# Side-chain swaps in a minibinder against a BrnT family toxin

The target was a BrnT family toxin from Burkholderiaceae, and the sequence used may represent one domain of it. The binding site took in the target's N-terminus, a short helix, several strands with their adjoining loops, and its C-terminal helix and tail.

Target sequence: MPISYNVLKSETNIRERGLSFEAVRDLDMTTALVVEDIRKLYEERRFQVLGLIEGRLHMLVFTPRGAKMHVISLRKANSREINRYEQANQRS

Starting binder sequence: QIDEEEPSPEDREEAYRIAQIKAERAEESGNPEKKETARAFVEFVKSIFKNPDEEFFERLERLLQ

Computed backbone of the complex, before any changes:
């Protein structure tokens, strides 16, 4: 999936979390949970994605810009998000 | 504003393949949450590429009804 992002935000994320926004290219969208955040009136649409990167669950937030996912944030999933992901995939 | 780049043919093909996989798995499972997340992704993919393949997306949308 094509991505874009603010380079300085990615550099900050590397320093603070050890995660480059480039890692989003390796996120497995086929097994990911994707939800649009429509509970607030943002000027831009926001999507939340729970997906695996190298076998580890991450939370990605992006907004569409052109034909790309513009990355807003990327972090490892917390325990509640892991549970949500596992429940959704177990109930298939 | 910067020019919007057209995605590569490879990125389009990958996005279409992922949309199909998610739709088929969601339909097979019968799980409403999986269908909802698959619909969100299918609509996203349909919206970002020029000249979407109408027959392809119509088929996926029917699977997710």
């Amino acid at each position: 999936m094509p991505i874009s992002y603010n380079v300085l935000k990615s550099e900050t994320n590397i320093r603070e979390r050890g995660l480059s926004f480039e890692a989003v290219r390796d996120l497995d969208m086929t097994t990911a949970l994707v939800v649009e955040d429509i509970r607030k009136l943002y000027e831009e649409r926001r999507f939340q994605v729970l997906g695996l990167i190298e076998g580890r669950l991450h939370m990605l937030v992006f907004t569409p810009r052109g034909a790309k996912m513009h990355v807003i944030s990327l972090r490892k999933a917390n325990s509640r998000e892991i549970n949500r992901y596992e429940q959704a995939n177990q109930r298939s | 504003q910067i020019d919007e780049e057209e995605p590569s043919p490879e990125d389009r093909e990958e996005a279409y393949r992922i949309a199909q996989i998610k739709a088929e798995r969601a339909e097979e499972s019968g799980n409403p949450e999986k269908k909802e997340t698959a619909r969100a992704f299918v609509e996203f993919v349909k919206s970002i590429f020029k000249n979407p393949d109408e027959e392809f997306f119509e088929r996926l949308e029917r699977l997710l009804q």

The binder had 65 residues and met the target mainly through its first two helices. In helix 1, binder I18 and K22 lay against target M29 and T30. In helix 2, binder T37 hydrogen-bonded to the backbone of target V34, binder E33 formed a salt bridge with target R84, and binder F44 sat among nonpolar target side chains.

All structures and outcomes here were computed, not measured, so real binding may differ. Each design was made from, and compared with, the best one so far, called the baseline.

## 1. R25→L

Swapping R25→L in helix 1 lowered predicted affinity. The arginine had only grazed target T30 and T31, and the leucine variant could not be placed on the target with confidence. Such light contact did not explain the loss, though a nonpolar side chain may have been ill suited to the rim of the site. The starting binder remained the baseline.

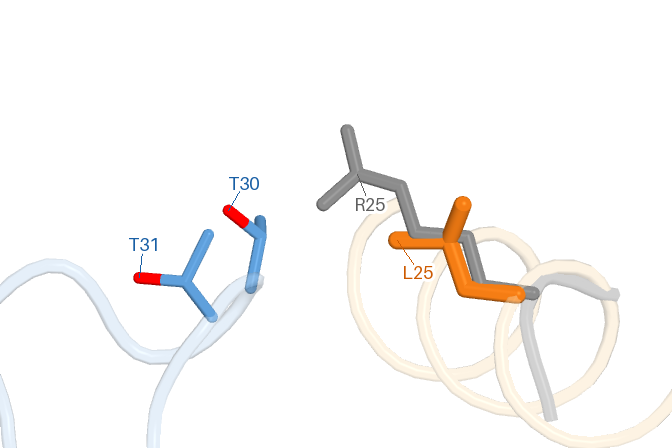
R25→L overlaid on the earlier pose near target T30 and T31, with the old side chain gray, the new one orange and target residues blue. The close-ups each come from a single predicted structure, whose polar contacts are dashed; the description keeps to bonds found in a majority of the models.

## 2. D11→I

With D11→I in helix 1, predicted affinity was essentially unchanged. Aspartate and isoleucine both rested against target P2, suggesting that this contact did not require a negative charge in the starting binder. The swap was not kept.

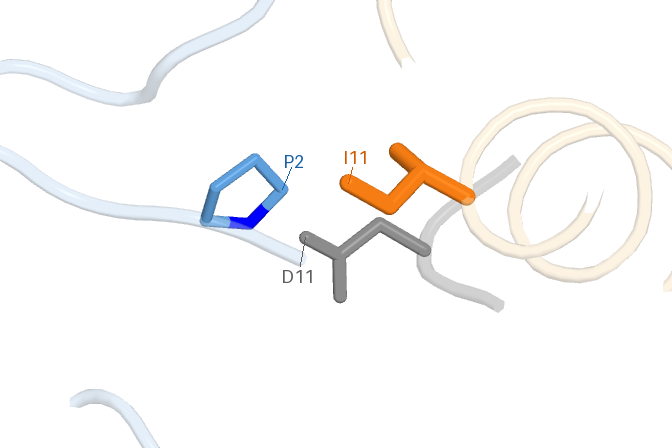
D11→I beside target P2.

## 3. R25→S, T37→Y and I48→F

Together, R25→S, T37→Y and I48→F left predicted affinity about level. Binder S25 had no lasting target contact. In helix 2, Y37 gave up threonine's hydrogen bond to the target V34 backbone and leaned on target L33, V35 and A88. Binder F48 reached beyond target A67 to M1, P64, K68 and M69, while binder F44 lost target P64. The added surface may have merely offset the losses, and the baseline stood.

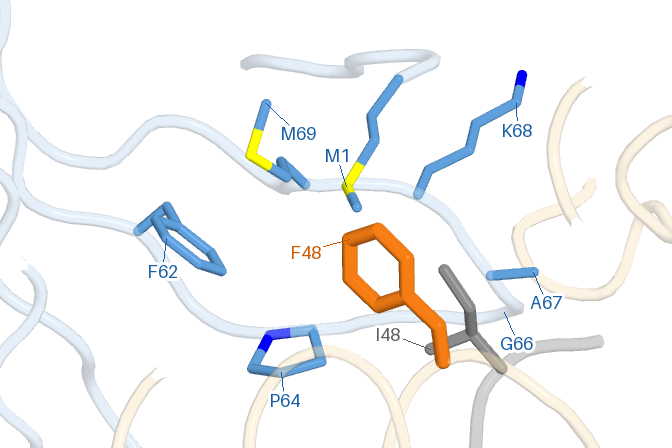
I48→F with target M1, F62, P64 and G66 through M69.

## 4. F41→R

Predicted affinity decreased with F41→R in helix 2. The phenylalanine had lain against target M29, whereas the arginine variant had no reliable binding geometry. Aromatic rings pair well with methionine, and burying a charge there was probably costly. F41 stayed.

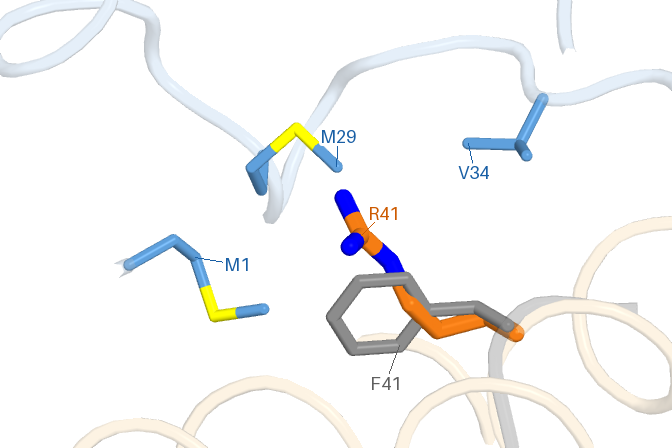
F41→R overlaid on the earlier pose, with target M1, M29 and V34.

## 5. D11→E, R25→N and E28→A

The helix 1 swaps D11→E, R25→N and E28→A made little difference to predicted affinity. Binder E11 kept the contact with target P2, N25 lost arginine's glancing contacts, and position 28 had no steady partner before or after. The interface was scarcely altered, and none of the swaps was retained.

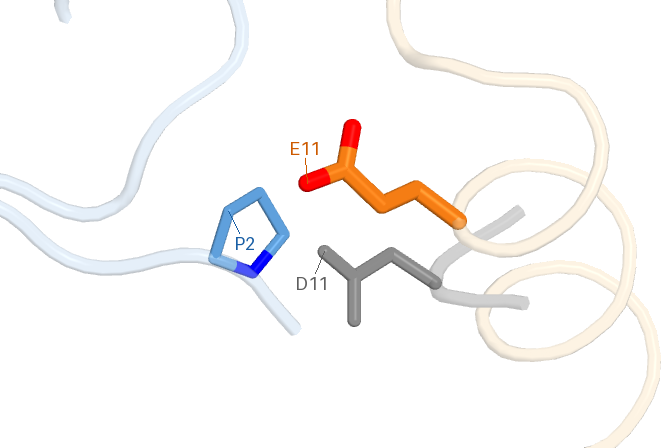
D11→E next to target P2.

## 6. R25→E, K34→A and F44→L

Predicted affinity was lower for the design combining R25→E, K34→A and F44→L. In the baseline, binder R25 had brushed target T30 and T31, binder K34 had touched target S92, and binder F44 had nestled among target M1, F62, P64 and M69. The variant's placement was uncertain. Leucine may have filled that nonpolar patch less fully than a ring, but the other swaps could also have contributed. All were dropped.

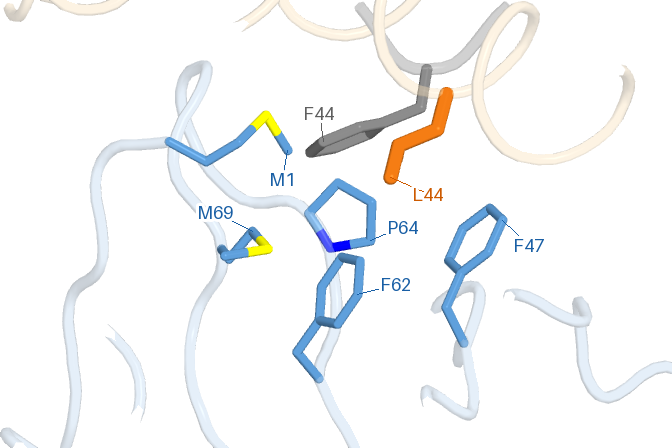
F44→L among target M1, F47, F62, P64 and M69.

## 7. F44→D

On its own, F44→D decreased predicted affinity. The ring that had met target M1, F62, P64 and M69 gave way to a short carboxylate, and no dependable complex was predicted. Aspartate would have had to shed water with few polar partners in return, a likely reason for the loss. The baseline kept F44.

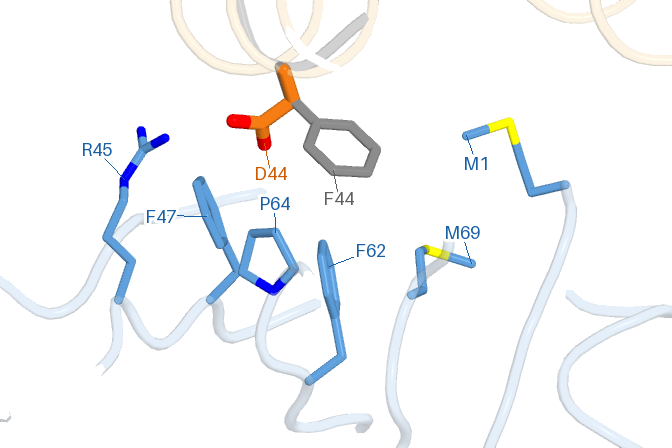
F44→D overlaid on the earlier pose, with target M1, R45, F47, F62, P64 and M69.

## 8. K34→R and V42→I

With K34→R and V42→I in helix 2, predicted affinity was much higher. Lysine had simply rested on target S92, whereas arginine hydrogen-bonded to target N89 and the backbone of A88. Its guanidinium group can donate several hydrogen bonds, which suits the free carbonyls at the end of a helix. Binder N31 also gained a bond to the target A88 backbone, and binder S47 settled against target P64.

Position 42 had no steady target contact with either side chain, but it could have affected the binder's own packing, so neither swap could take sole credit. This design became the baseline.

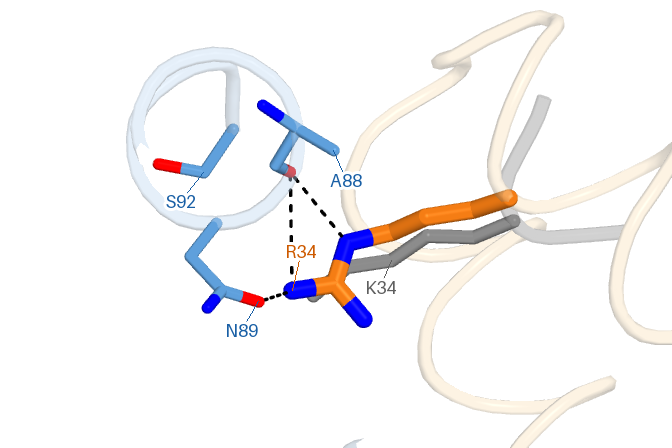
K34→R with target A88, N89 and S92.

## 9. E6→Y, R34→L and F44→Y

Predicted affinity held roughly steady after E6→Y, R34→L and F44→Y. In the binder's opening loop, Y6 lost a faint contact with target A67. Binder L34 touched target A88 without arginine's hydrogen bonds, and binder Y44 kept target M1, F47, F62 and P64 but lost M69. Meanwhile, binder E14 and I18 gained contacts with target M1. Either the arginine's bonds were dispensable or other changes compensated. The baseline was retained.

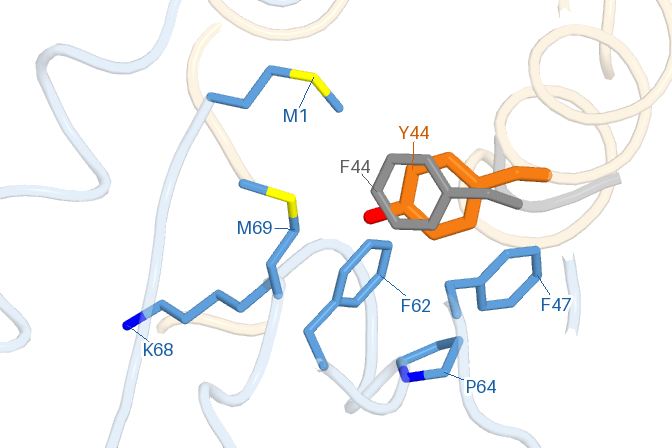
F44→Y among target M1, F47, F62, P64, K68 and M69.

## 10. P7→V and S47→P

Pairing P7→V with S47→P sharply decreased predicted affinity. Binder V7 touched target A67 from the opening loop, as proline had. In helix 2, P47 lost serine's contact with target P64 and only skimmed target R45, while binder A40 lost target V35. Proline lacks the backbone NH that helices rely on, so distortion of helix 2 was plausible, although that swap was not tested alone. Neither was kept.

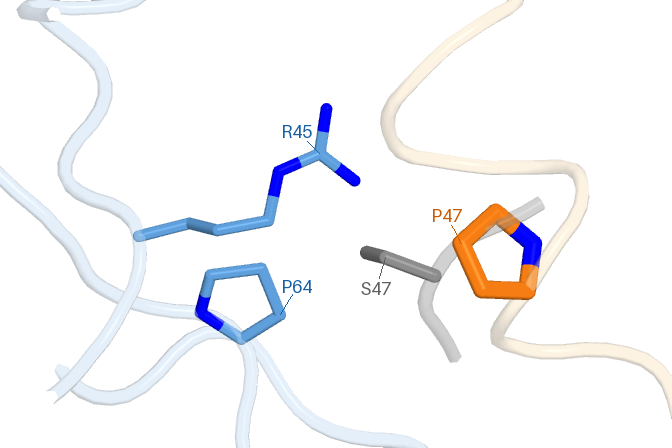
S47→P with target R45 and P64.

## 11. D11→E

The single swap D11→E gave much lower predicted affinity. Aspartate had lightly brushed target M1 and P2, and the longer glutamate sat more firmly on P2. Elsewhere, binder I18, N31 and S47 lost interactions with target T30, A88 and P64, respectively. The same swap had been tolerated among others in design 5, so its effect apparently depended on the surrounding sequence. D11 stayed.

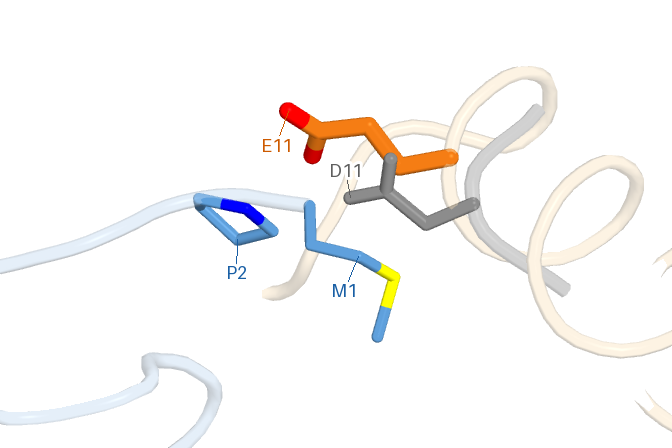
D11→E beside target M1 and P2.

## 12. E6→D, I18→V and E36→R

Predicted affinity decreased greatly with E6→D, I18→V and E36→R. Binder D6 lost a marginal contact with target A67, V18 still met target M29 and T30, and R36 only grazed target V34. Further along helix 2, however, E43 lost its salt bridge to target R45, and A40 and S47 parted from target V35 and P64. That helix may have shifted, but no single swap could be blamed. The baseline stood.

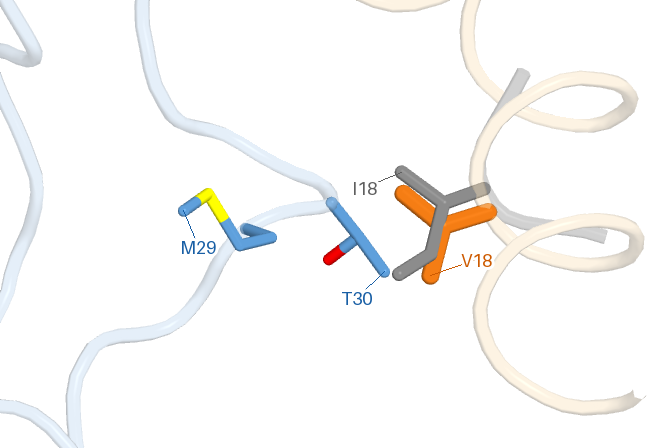
I18→V against target M29 and T30.

## 13. D11→T

D11→T made predicted affinity far lower. Like glutamate, threonine turned a light touch on target P2 into a steady contact. At the other end of the site, hydrogen bonds disappeared from binder N31 to the target A88 backbone and from binder R34 to target N89. In this baseline, changing position 11 may have altered how the whole binder sat, since the local contact did not explain the loss. The swap was discarded.

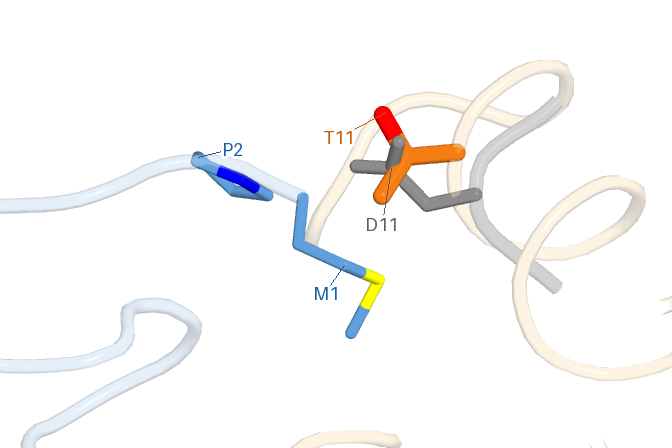
D11→T beside target M1 and P2.

## 14. T37→S

Predicted affinity increased with T37→S in helix 2. Serine preserved threonine's contacts with target L33 and V34, including the hydrogen bond to the V34 backbone, and added a bond to the backbone of target A32. Removing the methyl group probably let the hydroxyl fit more closely against the target's main chain. Binder S29 also gained a backbone-to-backbone hydrogen bond with target S92. This design became the baseline.

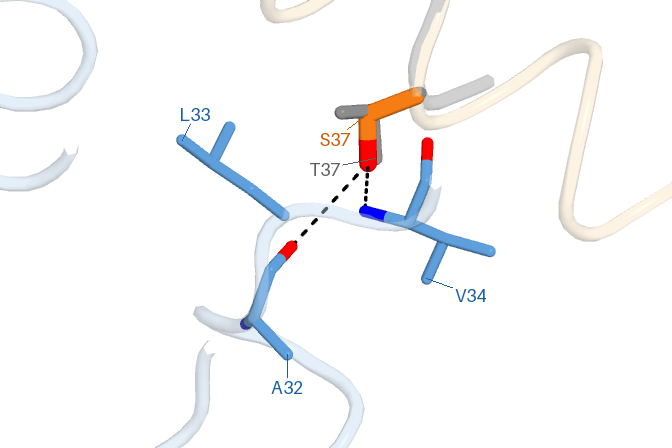
T37→S with target A32, L33 and V34.

## 15. I18→V and E33→V

After I18→V and E33→V, predicted affinity was about the same. Binder V18 still lay against target M29 and T30. In helix 2, V33 traded glutamate's contact with target L33 and salt bridge to R84 for a contact with target A88. Surface salt bridges often contribute little because water competes for both charges, which may have applied here. Neither swap was carried forward.

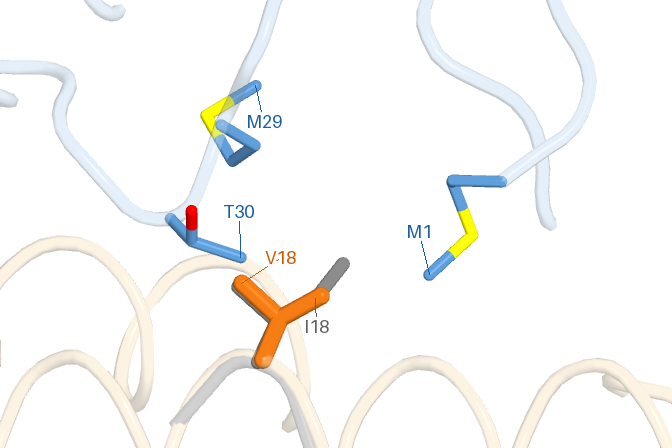
I18→V with target M1, M29 and T30.

## 16. S29→T, F49→I and F57→L

The design with S29→T, F49→I and F57→L had higher predicted affinity. At the end of helix 1, T29 kept the backbone hydrogen bond to target S92 and added contact with target R91, plausibly through its extra methyl group. Binder E14 also came to rest on target M1. Binder positions 49, in a loop, and 57, in helix 3, had no steady target contact before or after, though they could have acted through the fold. All three swaps entered the baseline, their separate contributions unresolved.

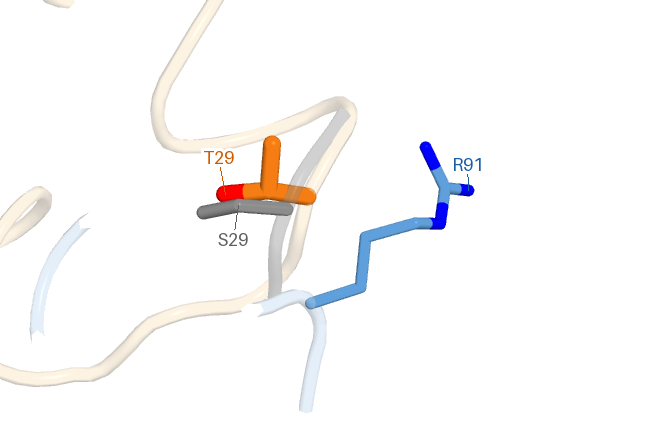
S29→T beside target R91.

## 17. S37→W

Predicted affinity was much lower with S37→W. Tryptophan spread over target L33, V34, V35 and A88 but lost serine's hydrogen bonds to the A32 and V34 backbone. Binder E14 and I18 also let go of target M1, as though the bulky ring had displaced the binder. Tyrosine had been tolerated here in design 3, but it replaced threonine and came with other swaps. S37 stayed.

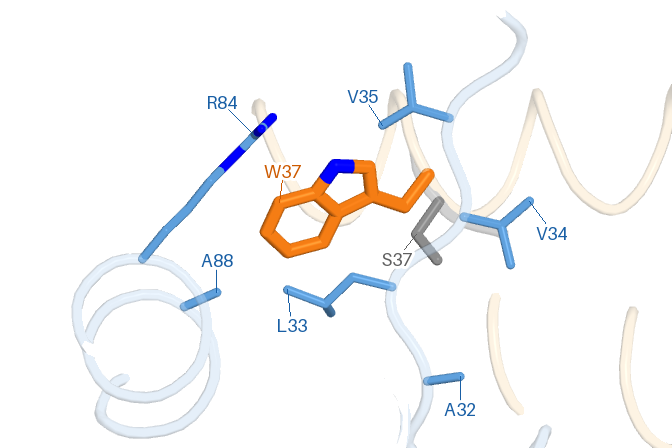
S37→W with target A32 through V35, R84 and A88.

## 18. K22→F, G30→T and R34→E

Combining K22→F, G30→T and R34→E decreased predicted affinity steeply. Binder F22 touched target M29, A32 and V34 but could not reproduce lysine's bonds to the target backbone. In the binder's loop, T30 lost glycine's backbone bond to target S92. Binder E34 merely touched target A88, where arginine had bonded to target N89 and the backbone of T31, A32 and A88. A carboxylate cannot donate hydrogen bonds to carbonyls, but every swap removed bonds, so the cost may have been shared. None was kept.

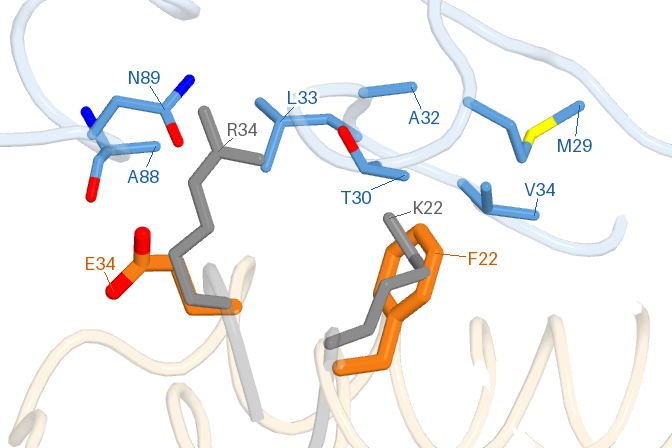
R34→E and K22→F with target M29, T30, A32, L33, V34, A88 and N89.

## 19. F41→I

F41→I lowered predicted affinity. Isoleucine met target V34 instead of M29. Binder A40 gained target F47, but binder K22 and S47 lost their contacts with target T30 and P64. Together with design 4, this suggested that position 41 benefited from the ring's reach as well as its nonpolar character. The baseline was unchanged.

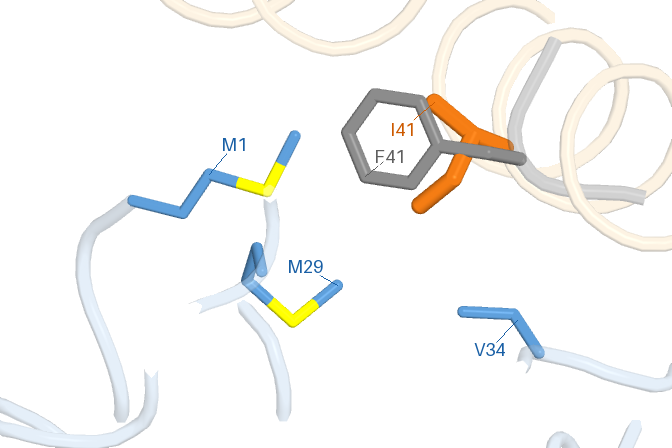
F41→I with target M1, M29 and V34.

## The best design and what the target favored

Design 16 was the best overall, with far higher predicted affinity than the start. It carried S29→T, K34→R, T37→S, V42→I, F49→I and F57→L.

Final binder sequence: QIDEEEPSPEDREEAYRIAQIKAERAEETGNPERKESARAFIEFVKSIIKNPDEEFLERLERLLQ

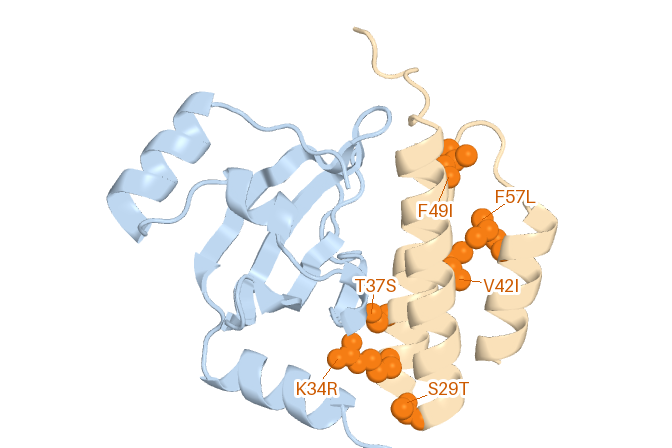
The whole final complex, with the target pale blue, the binder pale orange and side chains that differ from the start as orange spheres.

The predictions favored aromatic side chains on binder helix 2, with F41 against target M29 and F44 among target M1, F47, F62, P64 and M69. Aliphatic binder residues flanked them, I18 on target M1, M29 and T30, and I48 on target A67.

They also favored hydrogen-bond donors facing the target's backbone. The clearest case was a small serine at binder position 37, bonded to target A32 and V34. Binder K22 and R34 played similar roles and T29 met the target's tail, although these were only varied alongside other swaps, and leucine was tolerated at 34 in one combination.

The predictions disfavored arginine or isoleucine at binder position 41, aspartate at 44, tryptophan at 37, leucine at 25 and, once R34 and I42 were present, glutamate or threonine in place of D11. Proline at 47 and glutamate at 34 were suspect on the evidence of combined swaps. Overall, predicted affinity was highest when rings covered the target's nonpolar patches and well-fitted polar groups met its exposed backbone.